Mutations in a minibinder against a Nomurabacteria protein

A tyrosine on a strand of the target sits among nonpolar side chains, in a site bordered by a helical stretch and a proline-rich loop. The target is a pyridoxamine 5'-phosphate oxidase N-terminal domain-containing protein from Candidatus Nomurabacteria, and the binder is a 66-residue, three-helix miniprotein. All structures and changes in binding described here come from computation, not experiment.

Target sequence: MFMDNKLLKEIITFLKGDKQKLCTVNTVTEDCKPESAFVYYTFDENLNIYFITRAGSRKYQNGLKNPNISFVTFTENPPKTLQLEGTLSVVTDPKAQRELFPELVTLATERNLVPPISQMDTSEVMFMKITPTWVRFGNFELGRNGDMFQEIKIKG

Starting binder sequence: MKKDSKFIKKVRRKIRKVLKDESLTANEGIKKVFKILEKALKESKGNPRDFKKARDILKRLDFLVS

Modelled complex:
Amino acid sequence: MFMDNKLLKEIITFLKGDKQKLCTVNTVTEDCKPESAFVYYTFDENLNIYFITRAGSRKYQNGLKNPNISFVTFTENPPKTLQLEGTLSVVTDPKAQRELFPELVTLATERNLVPPISQMDTSEVMFMKITPTWVRFGNFELGRNGDMFQEIKIKG
Amino acid sequence: MKKDSKFIKKVRRKIRKVLKDESLTANEGIKKVFKILEKALKESKGNPRDFKKARDILKRLDFLVS
């Protein structure tokens, strides 16, 4: 659990400032091959990452068999990035789902960006959580005058 | 900067009410949001601007759950 850590606060500020809330998540097939997908995400104060996907998706199916997952997002202005590795799990508690639902749906319904078209089955949506085990934050504003990258290893 | 029409503002209000409706499970809520947008697409066929906007919102919802 993160406490009043300066770097944690900087990462939270970065994630709050990411208006698109778009990232890649990267799962592993049974054959140990990487697979990447774009998702909308939200987060909490402990850097858990949340997204939703259909039960038939490769993201979900891969995660059932191998919960190792990575995440990356960035902004251009300011030029910053967050890389994160963690463990994927399903949010099964209906109360937790109800808290996440408005935040995630609002990303889709209140934005003006036009994403790719997809054909969807609306019958079963899975709420997913990435519990971080490692993060690396990049701030390219610092350039050669400071440490552009900072890492945190997270246990549990 | 383009502002939403009265029709689209009404659609967004319907969606926000679903998001706040605590009697719904998250899955029921998502299903209702899809239904609201599908209906909006049909109702806006005579207005190209509203039709395109409803379609774009529906596309983003499809992407969200993809």

The binder's third helix meets that tyrosine, target Tyr40, while its first two helices cover target Phe101 and its surroundings. Each mutant carries one binder mutation and is compared with the working design, the best sequence up to that point.

The mutation p.Phe63Pro replaces a third-helix ring that rests against target Leu22, Phe38, Tyr40 and Pro116. It is predicted to be damaging, and the model cannot place the binder reliably. Proline probably both empties this nonpolar patch and disturbs the helix, since it lacks a backbone amide hydrogen.

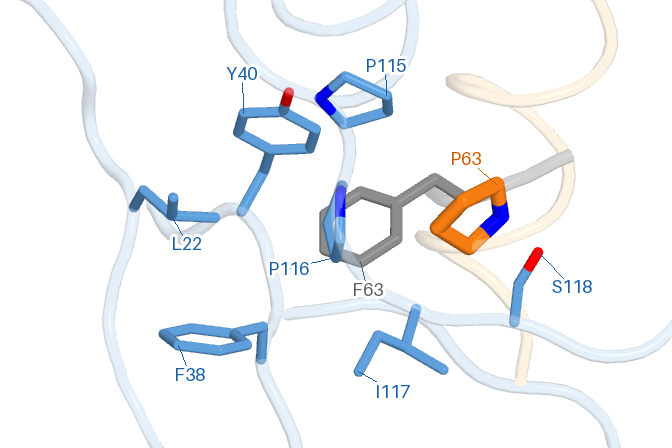
The site of p.Phe63Pro with target Leu22, Phe38, Tyr40 and Pro116, showing the old side chain in gray, the new one in orange and target residues in blue. Dashes in these pictures mark polar contacts in a single prediction; a bond that most other predictions lack is treated as absent in the text.

In the second helix, p.Phe34Arg alters a residue that only grazes target Arg54. Predicted affinity is essentially unchanged, so phenylalanine stays. The arginine finds no lasting partner. Binder Arg60 gains contact with target Val114, but hydrogen bonds to target Asn112 and Leu113 and packing on Arg54 are lost, with no evident net effect.

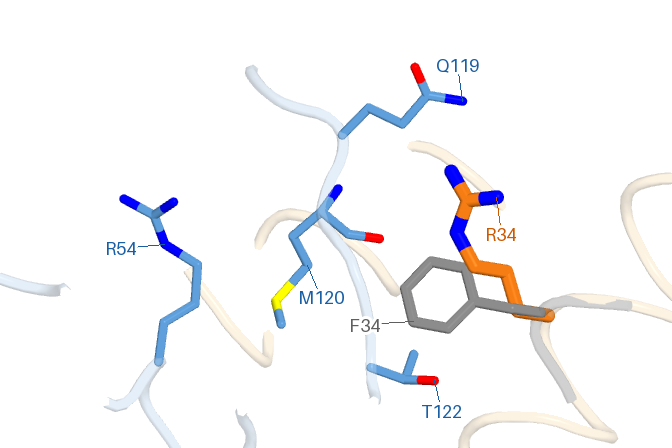
The site of p.Phe34Arg with target Arg54, Gln119 and Met120.

Binder Leu64, in the third helix, nestles among target Tyr40, Ile52, Leu104, Val105 and Ala108. With p.Leu64Trp, the modelled interface deteriorates. No dependable binding arrangement emerges, perhaps because the indole is too large for this pocket.

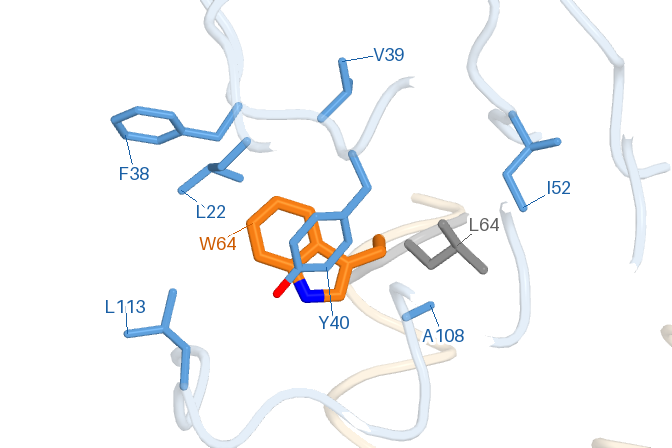
The site of p.Leu64Trp with target Phe38, Tyr40, Ile52 and Ala108.

The p.Asp62Phe mutant changes a nearby aspartate that lies against target Met120. It is less likely to bind, by the model, and its position on the target is uncertain. A ring might seem a good partner for methionine, but this spot may need a small or polar residue; the contacts do not settle the cause.

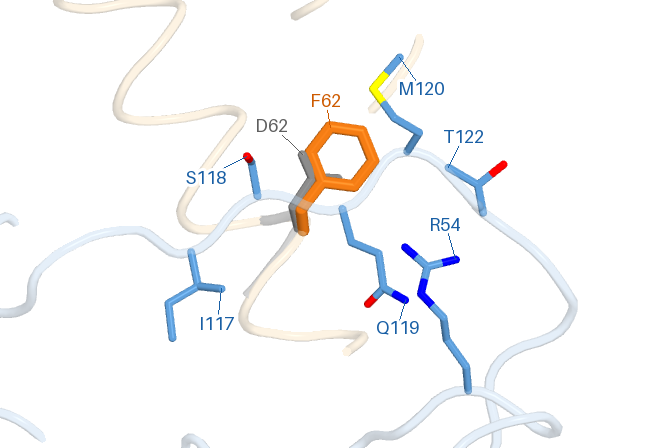
The site of p.Asp62Phe with target Arg54, Ser118 and Met120.

With p.Leu64Asn, an amide replaces the leucine in the pocket between target Tyr40, Ile52 and Leu104. Predicted affinity decreases, and again no reliable complex is obtained. Burying a polar group among largely nonpolar side chains is probably costly.

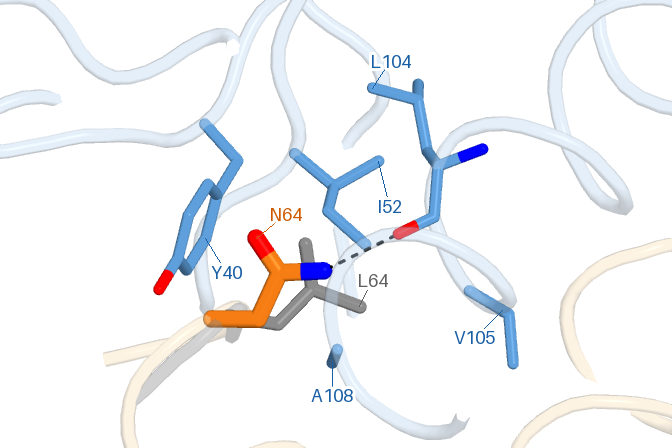
The site of p.Leu64Asn with target Tyr40, Ile52, Leu104, Val105 and Ala108.

Next to it, p.Val65Tyr replaces a valine that touches target Ile52, Arg54 and Val125 and forms a backbone-to-backbone hydrogen bond with Arg54. The mutation is predicted to be damaging. The binder has no well-defined placement, which suggests that a bulky ring keeps its backbone from approaching the target strand.

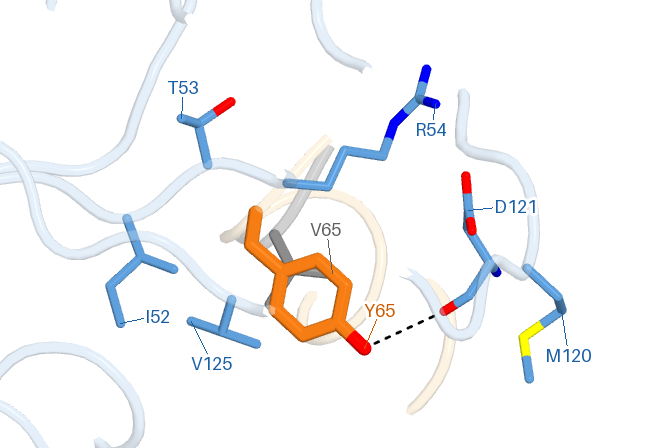
The site of p.Val65Tyr with target Ile52, Arg54 and Val125.

The mutation p.Lys59Glu reverses the charge of a third-helix residue that brushes target Pro115 and Pro116. It is predicted to be tolerated, without a gain that would justify keeping it. Glutamate settles against Pro115, and the sign of the charge appears to matter little here.

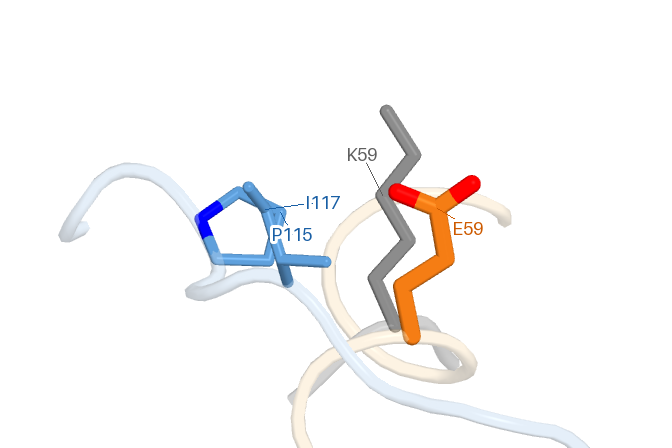
The site of p.Lys59Glu with target Pro115 and Ile117.

Binder Arg60 reaches from the third helix to hydrogen-bond with the backbone of target Ala108, Arg111 and Leu113, and leans on Ala108 and Pro115. In the p.Arg60Asn mutant, predicted affinity increases greatly, and this becomes the working design. Asparagine keeps the Leu113 bond and the Ala108 packing and adds a hydrogen bond to target Tyr40, while binder Asn27 loses its bond to the target Val125 backbone. A short, neutral amide plausibly links the tyrosine and the loop without the cost of confining a long, charged chain.

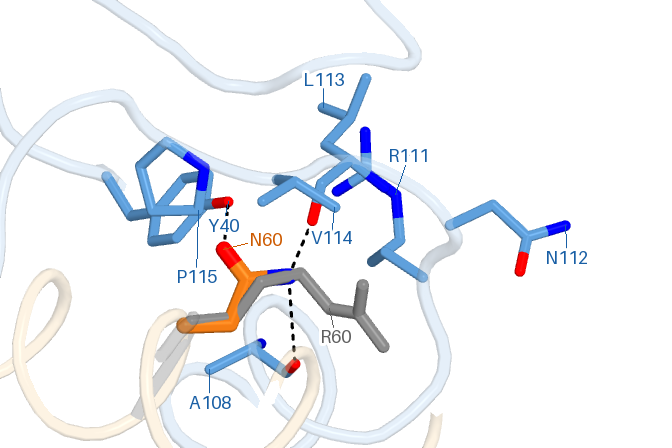
The site of p.Arg60Asn with target Tyr40, Ala108, Arg111, Leu113 and Pro115.

In the first helix, p.Lys17Arg changes a residue with no persistent target contact. The model finds the mutant about as likely to bind, and it is set aside. Arginine keeps the charge and likewise stays clear of the target.

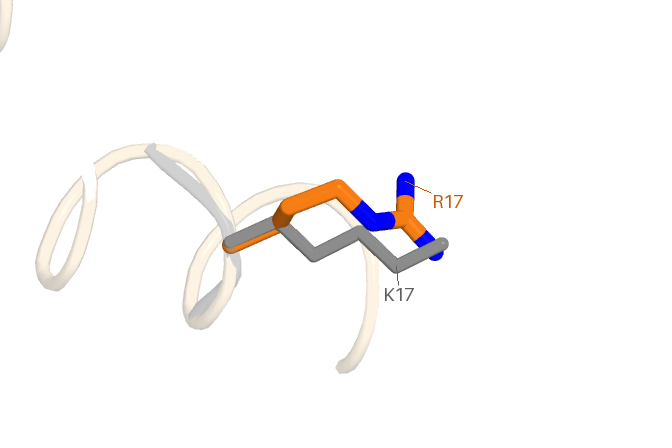
The site of p.Lys17Arg, with no target residue near enough to draw.

The mutation p.Glu22Asp shortens an acidic residue in the loop after the first helix, where it only skims target Arg98. The modelled interface neither improves nor deteriorates appreciably, and glutamate is retained. Aspartate does form a salt bridge with Arg98, but such a pair at the rim may gain little over contact with water.

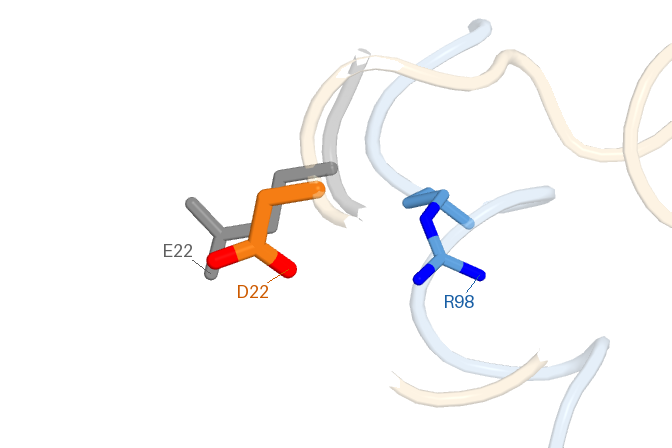
The site of p.Glu22Asp with target Arg98.

With p.Lys59Gly, the binder loses the lysine side chain that lightly touches target Pro115. This is predicted to be advantageous and is carried forward. Glycine has only marginal contact with Pro115 and Ser118, while binder Arg12 trades its salt bridge with target Glu110 for a hydrogen bond to Asn112. As glutamate made little difference, the benefit may come from extra room or backbone freedom beside the target loop.

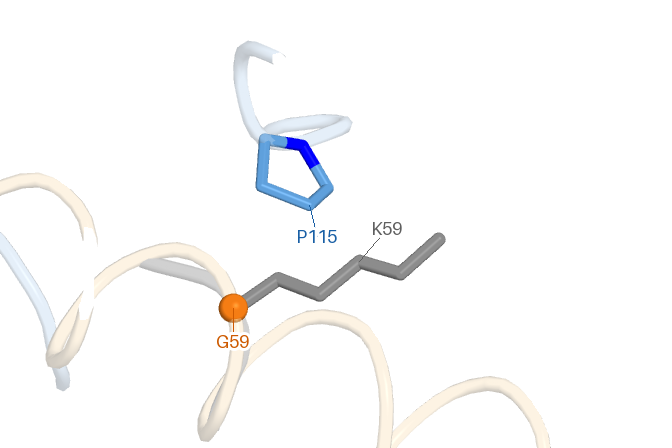
The site of p.Lys59Gly with target Pro115.

The p.Leu64Met mutant puts an unbranched nonpolar chain in place of the leucine held by target Tyr40, Ile52, Leu104, Val105 and Ala108. Predicted affinity decreases sharply. Methionine still occupies the pocket but reaches target Leu107 instead of Val105, and binder Asn27 and Leu61 gain contacts with target Val125 and Ala108, respectively. These shifts do not explain so large a loss. Together with tryptophan and asparagine, the result suggests that the pocket requires leucine's compact, branched shape as well as its hydrophobicity.

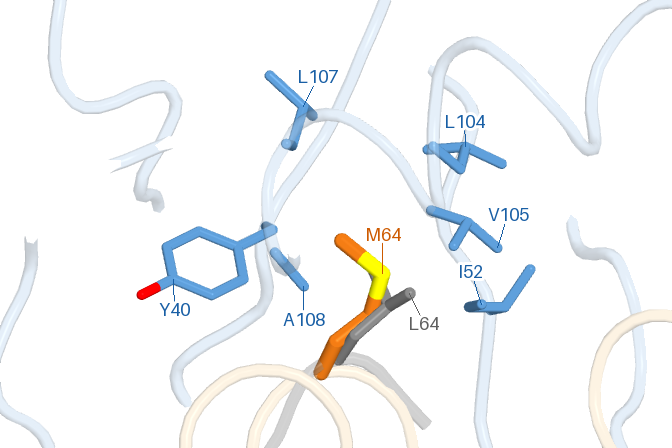
The site of p.Leu64Met with target Tyr40, Ile52, Leu104, Val105, Leu107 and Ala108.

Binder Lys53, in the third helix, hydrogen-bonds to target Asn112. The p.Lys53Phe mutant is less likely to bind, by the model. The ring makes no steady contact, binder Arg12 also leaves Asn112 and pairs again with target Glu110, and binder Asp56 comes off target Pro115. New contacts from binder Asn27 and Asn60 apparently do not compensate for the weaker hold on the loop.

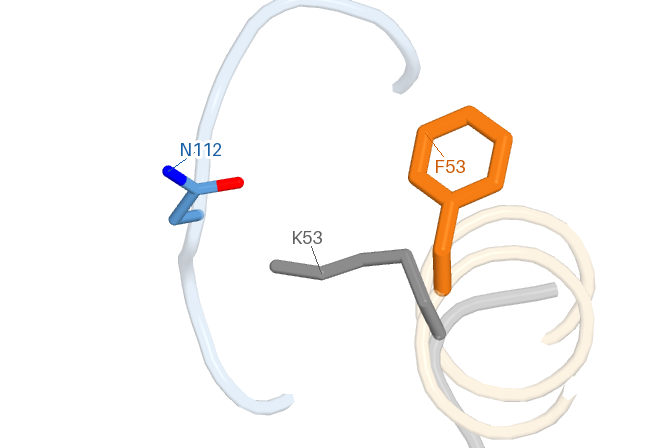
The site of p.Lys53Phe with target Asn112.

The mutation p.Arg12Gln shortens and neutralizes a first-helix residue that hydrogen-bonds to target Asn112 and the Thr109 backbone. The modelled interface deteriorates. Glutamine keeps only the Thr109 bond, so arginine's reach to Asn112, and possibly its charge near target Glu110, seems to count.

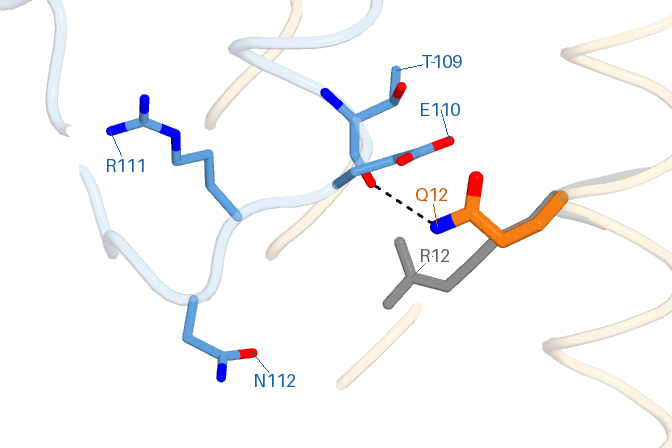
The site of p.Arg12Gln with target Thr109, Glu110 and Asn112.

In p.Lys53Arg, another basic residue replaces the lysine bonded to target Asn112. The change is predicted to be tolerated but offers no clear advantage, so lysine remains. Arginine preserves the bond, consistent with a need for a long hydrogen-bond donor that phenylalanine cannot meet.

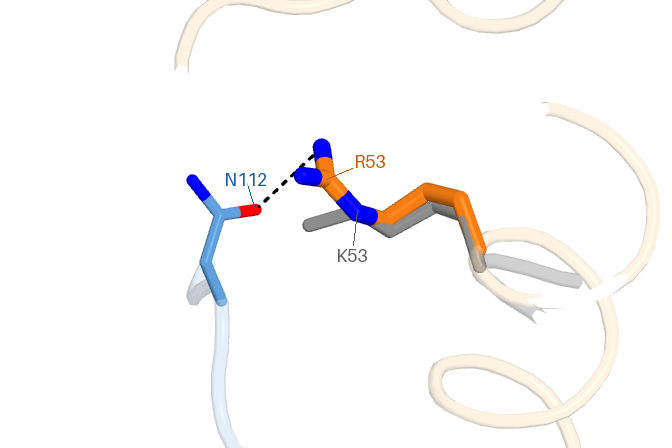
The site of p.Lys53Arg with target Asn112.

The second-helix mutation p.Ile30Leu alters a side chain lying on target Phe101, Val125 and Phe127. The modelled interface improves, and leucine joins the working design. It keeps Phe101 and Val125 but no longer packs against Phe127, so added contact does not account for the gain. Leucine's greater preference for helices, or an easier fit, may be responsible.

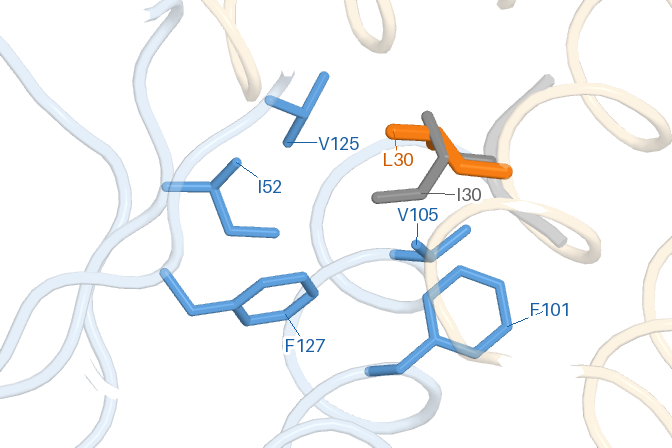
The site of p.Ile30Leu with target Phe101, Val125 and Phe127.

With p.Gly59Ala, a methyl group is added where the binder's glycine just reaches target Pro115 and Ser118. Predicted affinity decreases. Alanine makes the same faint contacts and binder Asn60 gains a bond to the target Ala108 backbone, but binder Asp56 and Val65 lose their packing on target Pro115 and Val125, respectively. Even a small side chain may shift how the helix sits, which fits glycine also outperforming lysine.

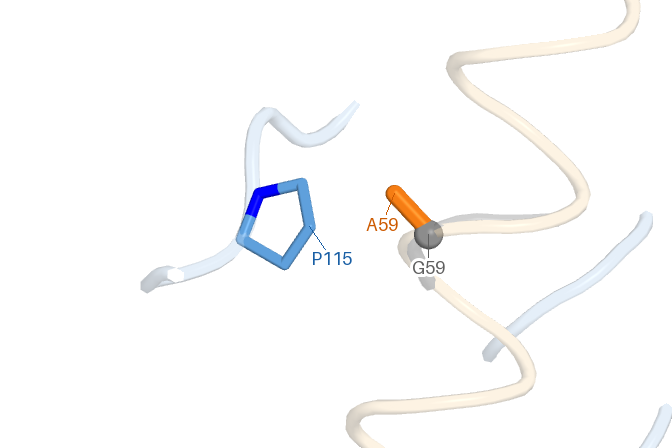
The site of p.Gly59Ala with target Pro115.

The mutation p.Lys42Glu reverses a second-helix charge that has no regular partner on the target. Predicted affinity stays about level, and the mutation is not adopted. Glutamate also makes no stable contact, as expected away from the interface.

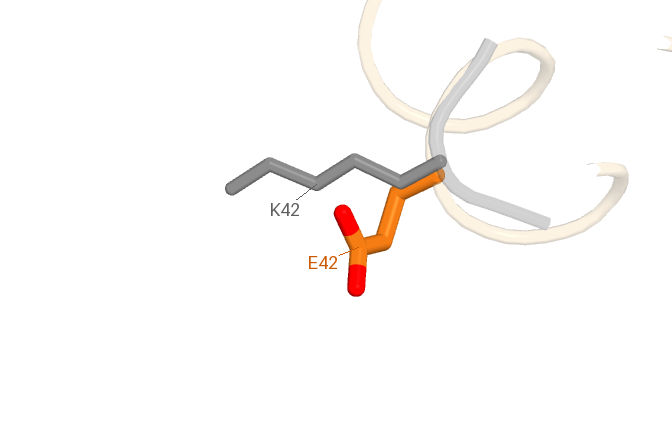
The site of p.Lys42Glu, with no target residue near enough to draw.

The best design overall combines p.Arg60Asn, p.Lys59Gly and p.Ile30Leu. It has a confidently modelled interface and is predicted to be far more likely to bind than the starting sequence.

Final binder sequence: MKKDSKFIKKVRRKIRKVLKDESLTANEGLKKVFKILEKALKESKGNPRDFKKARDILGNLDFLVS

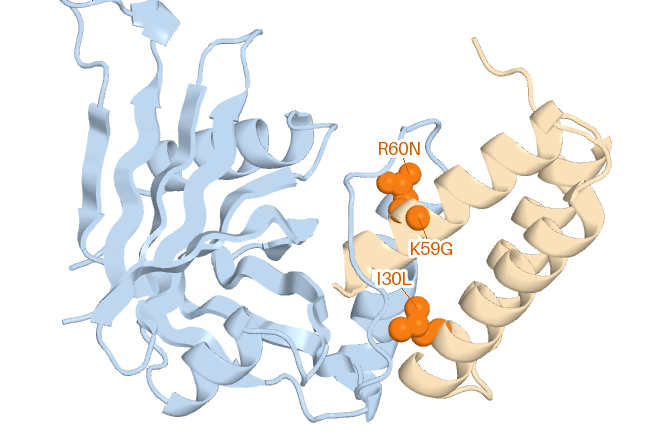
The final complex, with the target in pale blue, the binder in pale orange and side chains that differ from the start as orange spheres.

For this target, the predictions favor a closely fitted nonpolar end to the binder's third helix: Phe63 against target Phe38 and Tyr40, Leu64 in the pocket beside target Ile52 and Leu104, and a compact Val65 with its backbone bonded to target Arg54. They favor a short amide at binder position 60, linking target Tyr40 and Leu113, and glycine at 59. Target Asn112 is best served by long donors, binder Arg12 and lysine or arginine at 53. Leucine is preferred to isoleucine at binder position 30, covering target Phe101 alongside binder Leu19 and Ala26, which are untested.

The predictions disfavor proline at binder position 63, aromatic replacements at 53, 62 and 65, glutamine at 12, alanine in place of Gly59, and bulky, polar or unbranched substitutes for Leu64. The changes tried at peripheral binder positions 17, 22, 34 and 42 make little predicted difference, even when one adds a salt bridge.